Substitutions in a minibinder against a 50S rRNA methyltransferase

A single methionine, set in a strand of the target, is touched by both the first helix and the strand of the starting binder. The target is a 50S rRNA methyltransferase from Gammaproteobacteria, and the binder has 64 residues. All structures and binding outcomes here are computed, with no measurement behind them.

Target sequence: MSDSPLDDSPLQTVKLSLDDTIQFRCHKEIACFNECCKRIDITLTPYDILRLKKRFGLTSNEFLAQYTLPYEMDGDGMPGVKIKTADDNPACPFLSEEGCSVYEDRPTVCRYYALGLMSMRHENSSTDEDTYFLIKEDHCLGHNEPRTITVRDYRKEQVVDQYDEMNREWRQIILKKRSAGPTIGKPTPRSFQFFFMGSYNLDGVRDFVLSDGFSDVYDLDAATVEQLKTDEVALLKFSFKLLKQVLFGENTIPVKGDAMQKRVQRRREQVKAEPDNPNKDYAGPEMV

Starting binder: MTKEEIKALIQLLLSVIIKLMKKGDSDDEEERKEVKKLIDELFKYIDELQEKNGVKFTIYFRIN

Co-folded model of the target and the binder:
């Protein structure tokens, strides 16, 4: 059998580490320049959205409405977002004759291309094991360029490290949500809505954490509150802590004493009253 | 299975999935449905492998 599914796949089967080399270079004089942007399917991470909304001077709600469409992530139905294209034009809205108009703020997957990342976590491990793979598509002539480079140096060239750092905690939230055991059927709508806000709608997170309802439950000092008002990277990192606390019950953010006592008492009453309710987990402390 | 065996198997399954994604980008509605069904079955198998071996994968890539 000469036509194996593996023989024609764009994904090369060789696993790559940081010290392995690839032959790849994209540049403005290459004959395929801009071809990868003419028919896109580009997913966005929270940090991708932070960079792009800031570049355009938009709120996260404005950016989401103008430039993104929601989708369900493979494997568990978790809500994701991808770059919106016009109904009759699959081209990236940021494509120009001179290249990507948002090049310095390219999404994570665009920075990686033609590499992909496969990150594995064992059930009992606190660390990820990263491997890389090469995607070799017929339209991409970058694989024919006479340049070899290690994966490590390619990641430096594409400025991937800061994106990976910001994406790593979010990746853990996705992995933990997928492994948290079954709720019957899908996770609850409120769980999805909170995940969506905390992942993609940073200005919504800001409004929530600065609200009176939030301050009634959570015990933040004034310096932290001021930082969350003015530093969007700090706000995003805080949002990941909040997601862990709301979705998984982790104690990532201090709570006020009487709110902690009320939360414990309500949880005991809730568990006792509705043992088979698949939606009982979405009633986190901030809901009361 | 060993860690390296699991990684190799997941990568092989992804290779097949990516090839199917390229094939499923077709004008034929029936072909798109058949390909989607196969992709869903492969992801289900990946989910079973993850559960049996106590591992989880997150994967970032793009294709055109």
């Amino acid at each position: 059998m000469s036509d194996s599914p593996l023989d024609d796949s764009p994904l090369q089967t060789v696993k790559l580490s940081l010290d392995d080399t690839i032959q790849f270079r994209c540049h403005k004089e290459i004959a395929c320049f801009n071809e990868c942007c003419k028919r896109i399917d580009i997913t966005l991470t929270p940090y991708d959205i932070l960079r792009l909304k800031k570049r355009f001077g938009l709120t996260s709600n404005e950016f989401l409405a103008q430039y993104t469409l929601p989708y369900e992530m493979d494997g568990d139905g978790m809500p994701g977002v991808k770059i919106k294209t016009a109904d009759d034009n699959p081209a990236c809205p940021f494509l120009s004759e001179e290249g990507c108009s948002v090049y310095e703020d390219r999404p994570t997957v665009c920075r990686y291309y033609a590499l992909g990342l496969m990150s594995m976590r064992h059930e009992n491990s606190s660390t990820d094991e990263d491997t890389y793979f090469l995607i070799k598509e017929d339209h991409c002539l970058g694989h024919n360029e006479p340049r070899t480079i290690t994966v490590r140096d390619y990641r430096k060239e594409q400025v991937v490290d800061q994106y990976d750092e910001m994406n790593r905690e979010w990746r853990q939230i996705i992995l933990k949500k997928r492994s948290a055991g079954p709720t019957i059927g899908k996770p609850t709508p409120r769980s999805f809505q909170f995940f969506f806000m905390g992942s993609y709608n940073l200005d919504g997170v800001r409004d929530f954490v600065l609200s009176d309802g939030f301050s009634d439950v959570y015990d933040l000092d004034a310096a932290t509150v001021e930082q969350l008002k003015t530093d969007e990277v700090a706000l995003l990192k805080f949002s990941f802590k909040l997601l862990k606390q709301v979705l998984f019950g982790e104690n990532t953010i201090p709570v006020k004493g009487d709110a902690m006592q009320k939360r414990v008492q309500r949880r005991r009453e809730q568990v006792k009253a509705e043992p088979d309710n698949p939606n009982k987990d979405y009633a986190g402390p901030e809901m009361v | 299975m060993t860690k390296e065996e699991i990684k190799a198997l997941i990568q092989l399954l992804l290779s097949v999935i990516i090839k199917l994604m390229k094939k499923g980008d077709s004008d034929d509605e029936e072909e798109r449905k058949e390909v989607k069904k196969l992709i869903d079955e492969l992801f289900k198998y990946i989910d079973e492998l993850q559960e049996k071996n106590g591992v989880k994968f997150t994967i970032y890539f793009r294709i055109n």

That methionine is Met118. The binder's strand pairs with the target's backbone from Leu117 to Arg121, its first helix runs along the target's N-terminal loop, and its tail reaches toward the target's Cys36 and Ile135. Every substitution below is in the binder.

1. If D25R and Y60I are applied to the starting design, predicted binding rises sharply. Ile60, on the strand, keeps the tyrosine's backbone pairing with the target's Leu117 and its packing on Leu117 and Arg171, and it adds contact with Tyr112. Position 25, on the first helix, trades a salt bridge with the target's Arg39 for a like charge beside it, which ordinarily costs something. A better fit for the compact isoleucine is therefore the likelier explanation, though neither substitution is tested alone. Both carry forward in what becomes the best design so far.

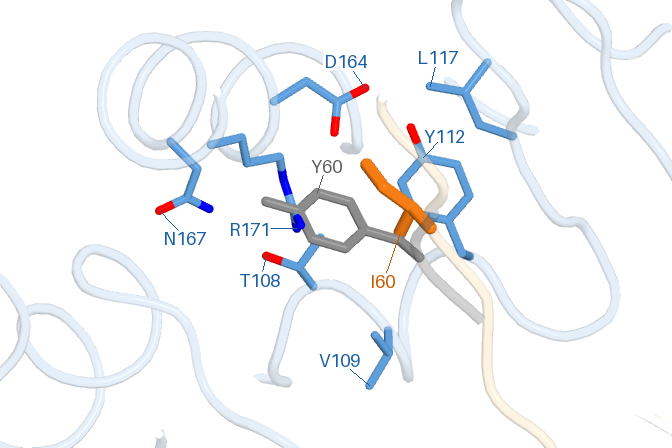
Y60I is shown with the old side chain in gray, the new one in orange and target residues, including Tyr112, Leu117 and Arg171, in blue. The close-ups each come from a single predicted structure, whose polar contacts are dashed; the text counts only contacts that most of the models share.

2. It seems that K3Q and T58I, placed in the best design so far, make little difference to predicted binding. Gln3, at the start of the first helix, still touches the target's Met120 but loses His122 and the salt bridge with Glu129. Ile58 preserves the strand's backbone pairing with the target's Ser119 and adds packing on Leu175. The changes may offset each other, or both may be minor. Neither is kept.

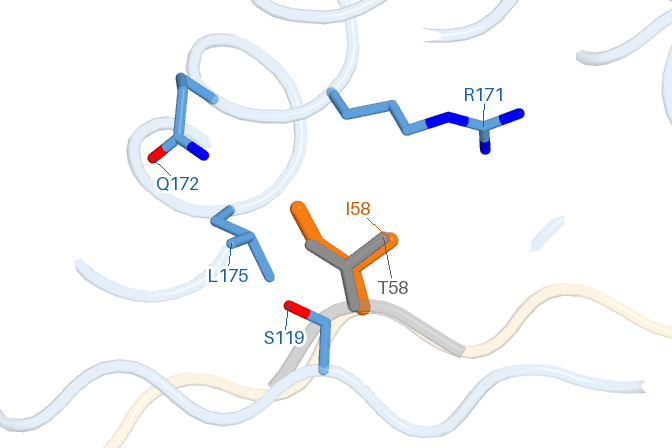
T58I is shown with the target's Ser119, Arg171 and Leu175.

3. The sequence containing I18Y and R62M is predicted to bind more loosely than the best design so far. Tyr18, on the first helix, retains the target's Pro10 and Leu11, reaches Ile135 and hydrogen bonds to Glu137. Met62, in the tail, still lies against the target's Ile42, Val109 and Cys110 and adds Tyr113, but lacks arginine's charge and its hydrogen bond to the Cys36 backbone. Losing that polar tip may outweigh the added packing, or the tyrosine may crowd its neighbors, since binder Lys22 and Ile63 each lose a contact. The pair is dropped.

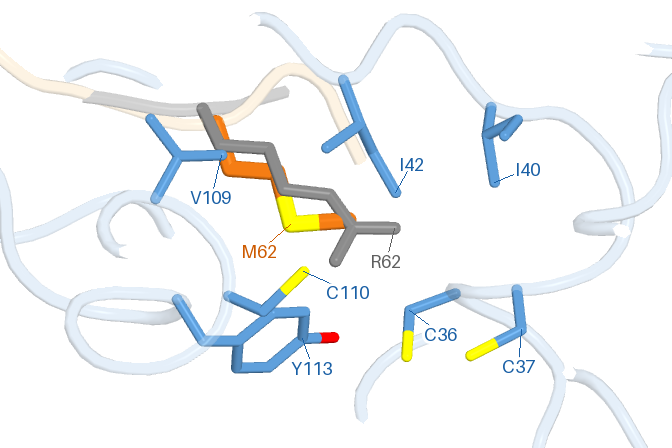
R62M is shown with the target's Cys36, Ile42, Val109, Cys110 and Tyr113.

4. As a variant of the best design so far, K3M with L12H is expected to bind about equally well. Met3 covers the target's Met120 and His122 as lysine does, without the salt bridge to Glu129. His12, on the first helix, gives up leucine's contact with the target's Leu6 and finds no steady replacement. Both lost interactions appear dispensable, and the design stays unchanged.

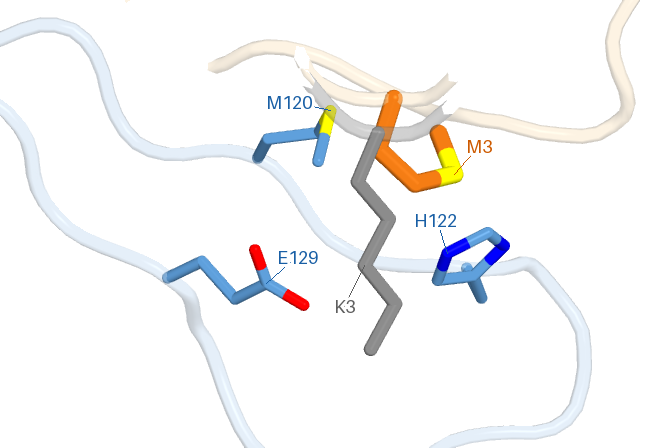
K3M is shown with the target's Met120, His122 and Glu129.

5. The F61L and I63T variant shows essentially the same predicted binding as the best design so far. In the tail, Leu61 holds on to the target's Phe133 and Thr63 to Glu137, while both let go of Ile135. Binder Ile59 gains packing on Met118, which may compensate. This patch seems to accept somewhat smaller side chains, but neither substitution carries forward.

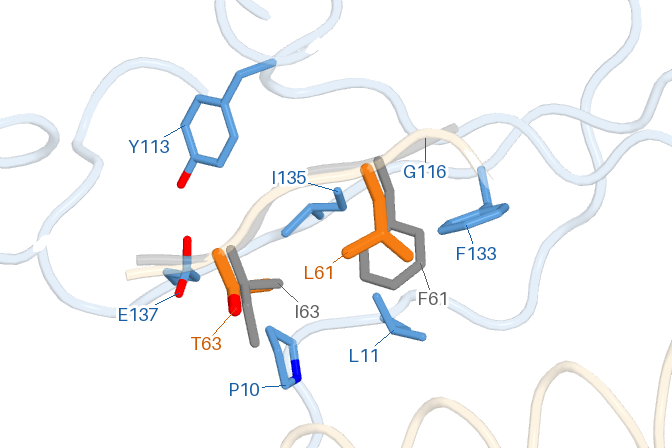
F61L and I63T are shown with the target's Phe133, Ile135 and Glu137.

6. Compared with the best design so far, K19D with T58L gives far weaker predicted binding. Lys19, on the first helix, hydrogen bonds to the target's Ser4 backbone, packs on Pro5 and forms a salt bridge with Asp8. Aspartate loses all of these and only grazes Pro10, and binder Ser15 loses its hydrogen bonds to the target's Ser9. Leu58 keeps the threonine's contacts, so the probable cause is a short, negative side chain facing an acidic loop. The variant is set aside.

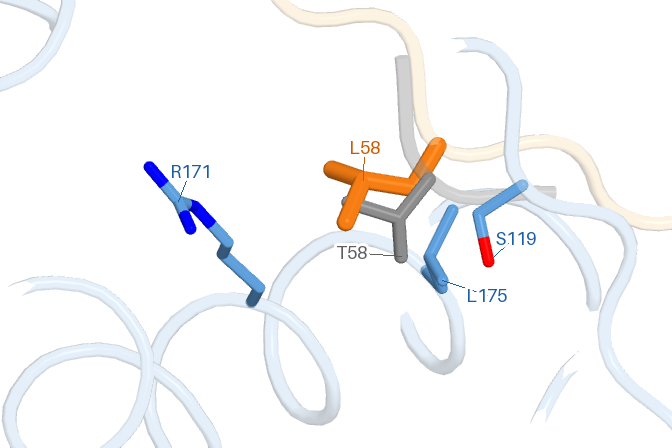
T58L is shown with the target's Ser119, Arg171 and Leu175.

7. If L12V and R62I are applied to the best design so far, predicted binding falls steeply. The model cannot place this binder reliably, so there are no new contacts to interpret. At stake are Leu12's packing on the target's Leu6 and Arg62's reach across Ile42, Val109 and Cys110 to Cys36. Since histidine is tolerated at position 12, suspicion falls on the short, uncharged isoleucine at 62, although valine's weak helix preference could contribute. Neither is retained.

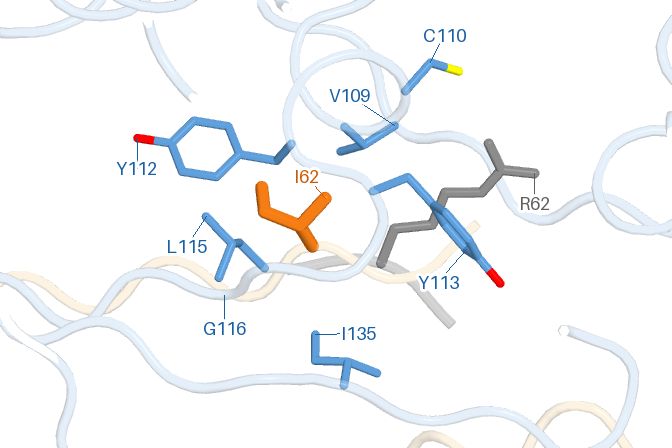
R62I is shown with the target's Val109, Cys110 and Tyr113.

8. It seems that K19Y and T58Q leave the predicted binding of the best design so far much as it is. Tyr19 replaces lysine's salt bridge and hydrogen bond with packing along the target's Pro5, Asp8 and Ser9. This suggests that position 19 can do without a positive charge if its side chain still covers the loop. Gln58 keeps the backbone pairing with the target's Ser119 and the contact with Arg171. The pair is not adopted.

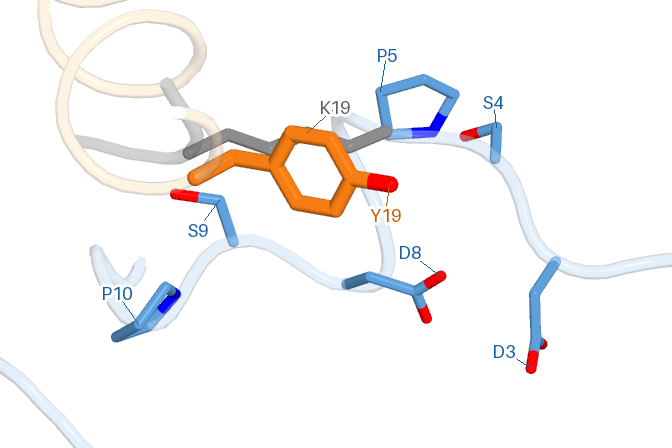
K19Y is shown with the target's Pro5, Asp8 and Ser9.

9. The sequence containing L12Q and I63A is predicted to bind much more loosely than the best design so far. Gln12 still rests on the target's Leu6. Ala63, however, loses isoleucine's packing on the target's Ile135 and Glu137 and merely brushes Tyr113 and Glu137. Binder Asn64 also leaves His139, and Lys22 switches its salt bridge from Glu137 to Asp138. Alanine may be too small to seat the tail where threonine suffices, though its effect is not isolated. Both are discarded.

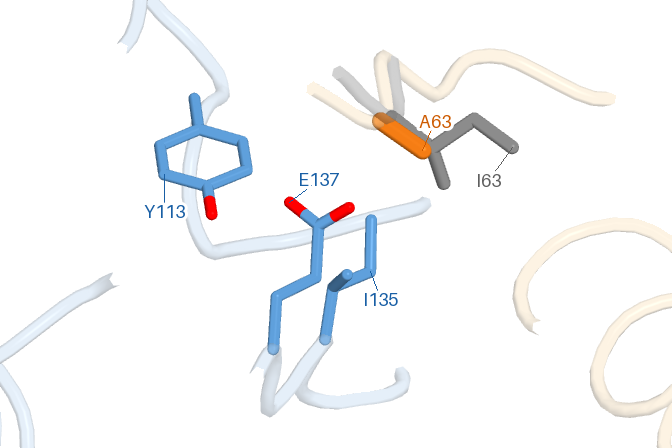
I63A is shown with the target's Tyr113, Ile135 and Glu137.

10. As a variant of the best design so far, I18K with F61G is a far weaker binder in the prediction. Lys18 gives up firm packing on the target's Pro10 and Leu11, bringing a charge to a nonpolar patch. Gly61 has no side chain to cover the target's Phe133 and Ile135, and it makes the tail more flexible. Either loss of hydrophobic contact could explain the drop, and neither substitution is kept.

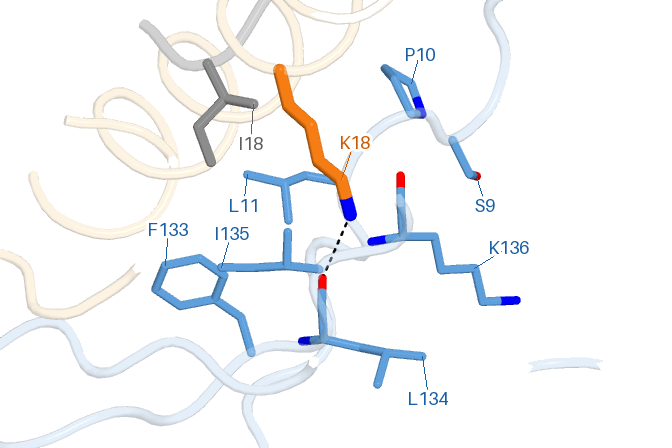
I18K is shown with the target's Pro10, Leu11 and Ile135.

11. The L12I and L14F variant shows predicted binding level with the best design so far. Ile12 maintains the contact with the target's Leu6. Phe14, also on the first helix, packs on the target's Met118, which leucine only skims, but binder Lys7 loses its own contact there. One contact apparently replaces another, and the design stays as it is.

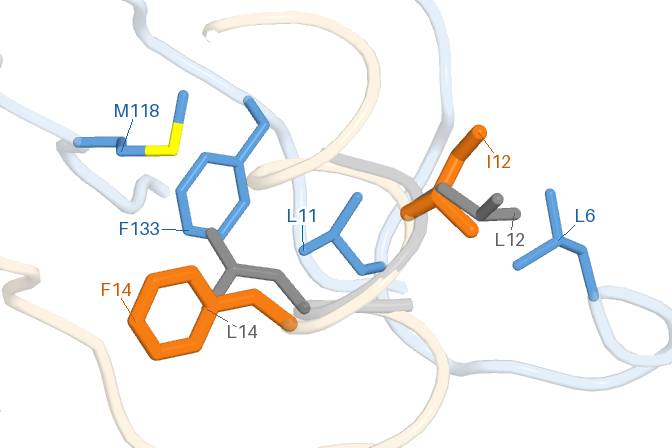
L14F and L12I are shown with the target's Leu6, Leu11, Met118 and Phe133.

12. Against the best design so far, K56Y with F61R is computed to bind far more weakly. The binder shifts on the target. Tyr56, on the strand, loses the backbone pairing with the target's Arg121, and Arg61 leaves Phe133 and Ile135 for a faint contact with Ile40. The first helix also loses its holds on the target's Leu6 and Ser9. A charge on the hydrophobic patch is a plausible trigger, but the bulky tyrosine may share responsibility. The variant goes no further.

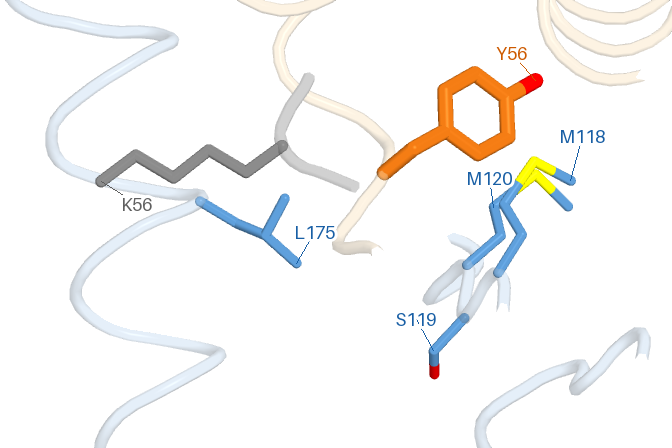
K56Y is shown with the target's Met118, Ser119, Met120 and Leu175, with the old binder laid onto the new pose.

13. If A8D and Q50E are applied to the best design so far, predicted binding goes up. Ala8, on the first helix, has no steady target contact, whereas aspartate there forms a salt bridge with the target's Lys15. Gln50, on the second helix, hardly reaches the target's Leu175, whereas glutamate pairs with Arg178. The gain probably comes from matching charges at little-used positions without sacrificing packing, though the two contributions cannot be separated. Both carry forward in the new best design so far.

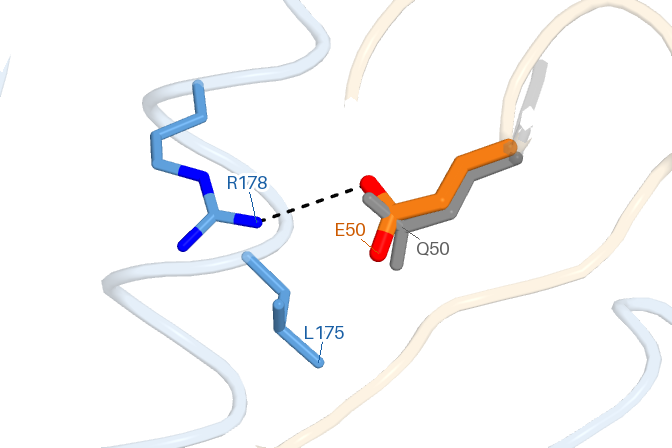
Q50E is shown with the target's Leu175 and Arg178.

14. It seems that K3R and R62K, placed in the best design so far, are inconsequential for predicted binding. Arg3 retains lysine's contacts and adds a hydrogen bond to the target's His122. Lys62 still packs on the target's Ile42, Val109 and Cys110 but loses the hydrogen bond to Cys36. Set beside methionine and isoleucine, this suggests that a long, positive side chain matters more at 62 than that particular bond. Neither is kept.

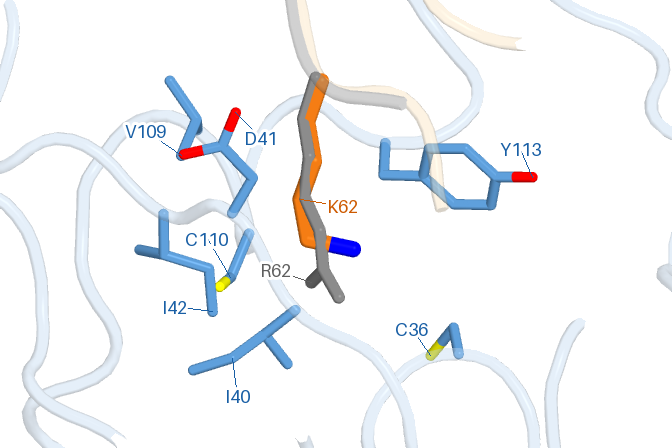
R62K is shown with the target's Cys36, Ile42, Val109 and Cys110.

The best design overall is variant 13, carrying A8D, D25R, Q50E and Y60I. It is predicted to bind far better than the start, with a confidently modelled interface.

Final binder: MTKEEIKDLIQLLLSVIIKLMKKGRSDDEEERKEVKKLIDELFKYIDELEEKNGVKFTIIFRIN

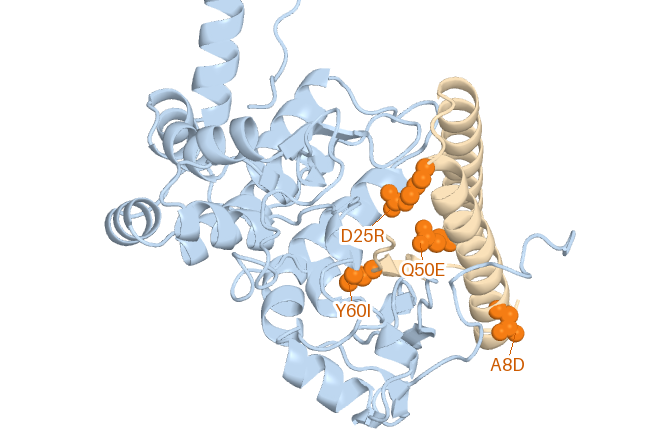
The whole final complex is shown with the target in pale blue, the binder in pale orange and the side chains that differ from the start as orange spheres.

For this target, the predictions favor a binder strand whose positions 56, 58 and 60 pair with the target's Arg121, Ser119 and Leu117, with binder Ile10 and Phe57 covering Met118. Because every substitution is tested with a partner, preferences at single positions remain inferences. They point to a compact hydrophobic residue at 60, nonpolar packing at 18 and 61, something larger than alanine at 63, arginine or lysine at 62, and lysine or tyrosine at 19. Acidic residues at 8 and 50 suit the target's Lys15 and Arg178, while binder positions 3, 12 and 58 accept several kinds of side chain. The predictions argue against aspartate at 19, a positive charge at 18 or 61, an uncharged hydrophobic residue at 62, and stripping the tail's side chains from the target's Phe133, Ile135 and Glu137.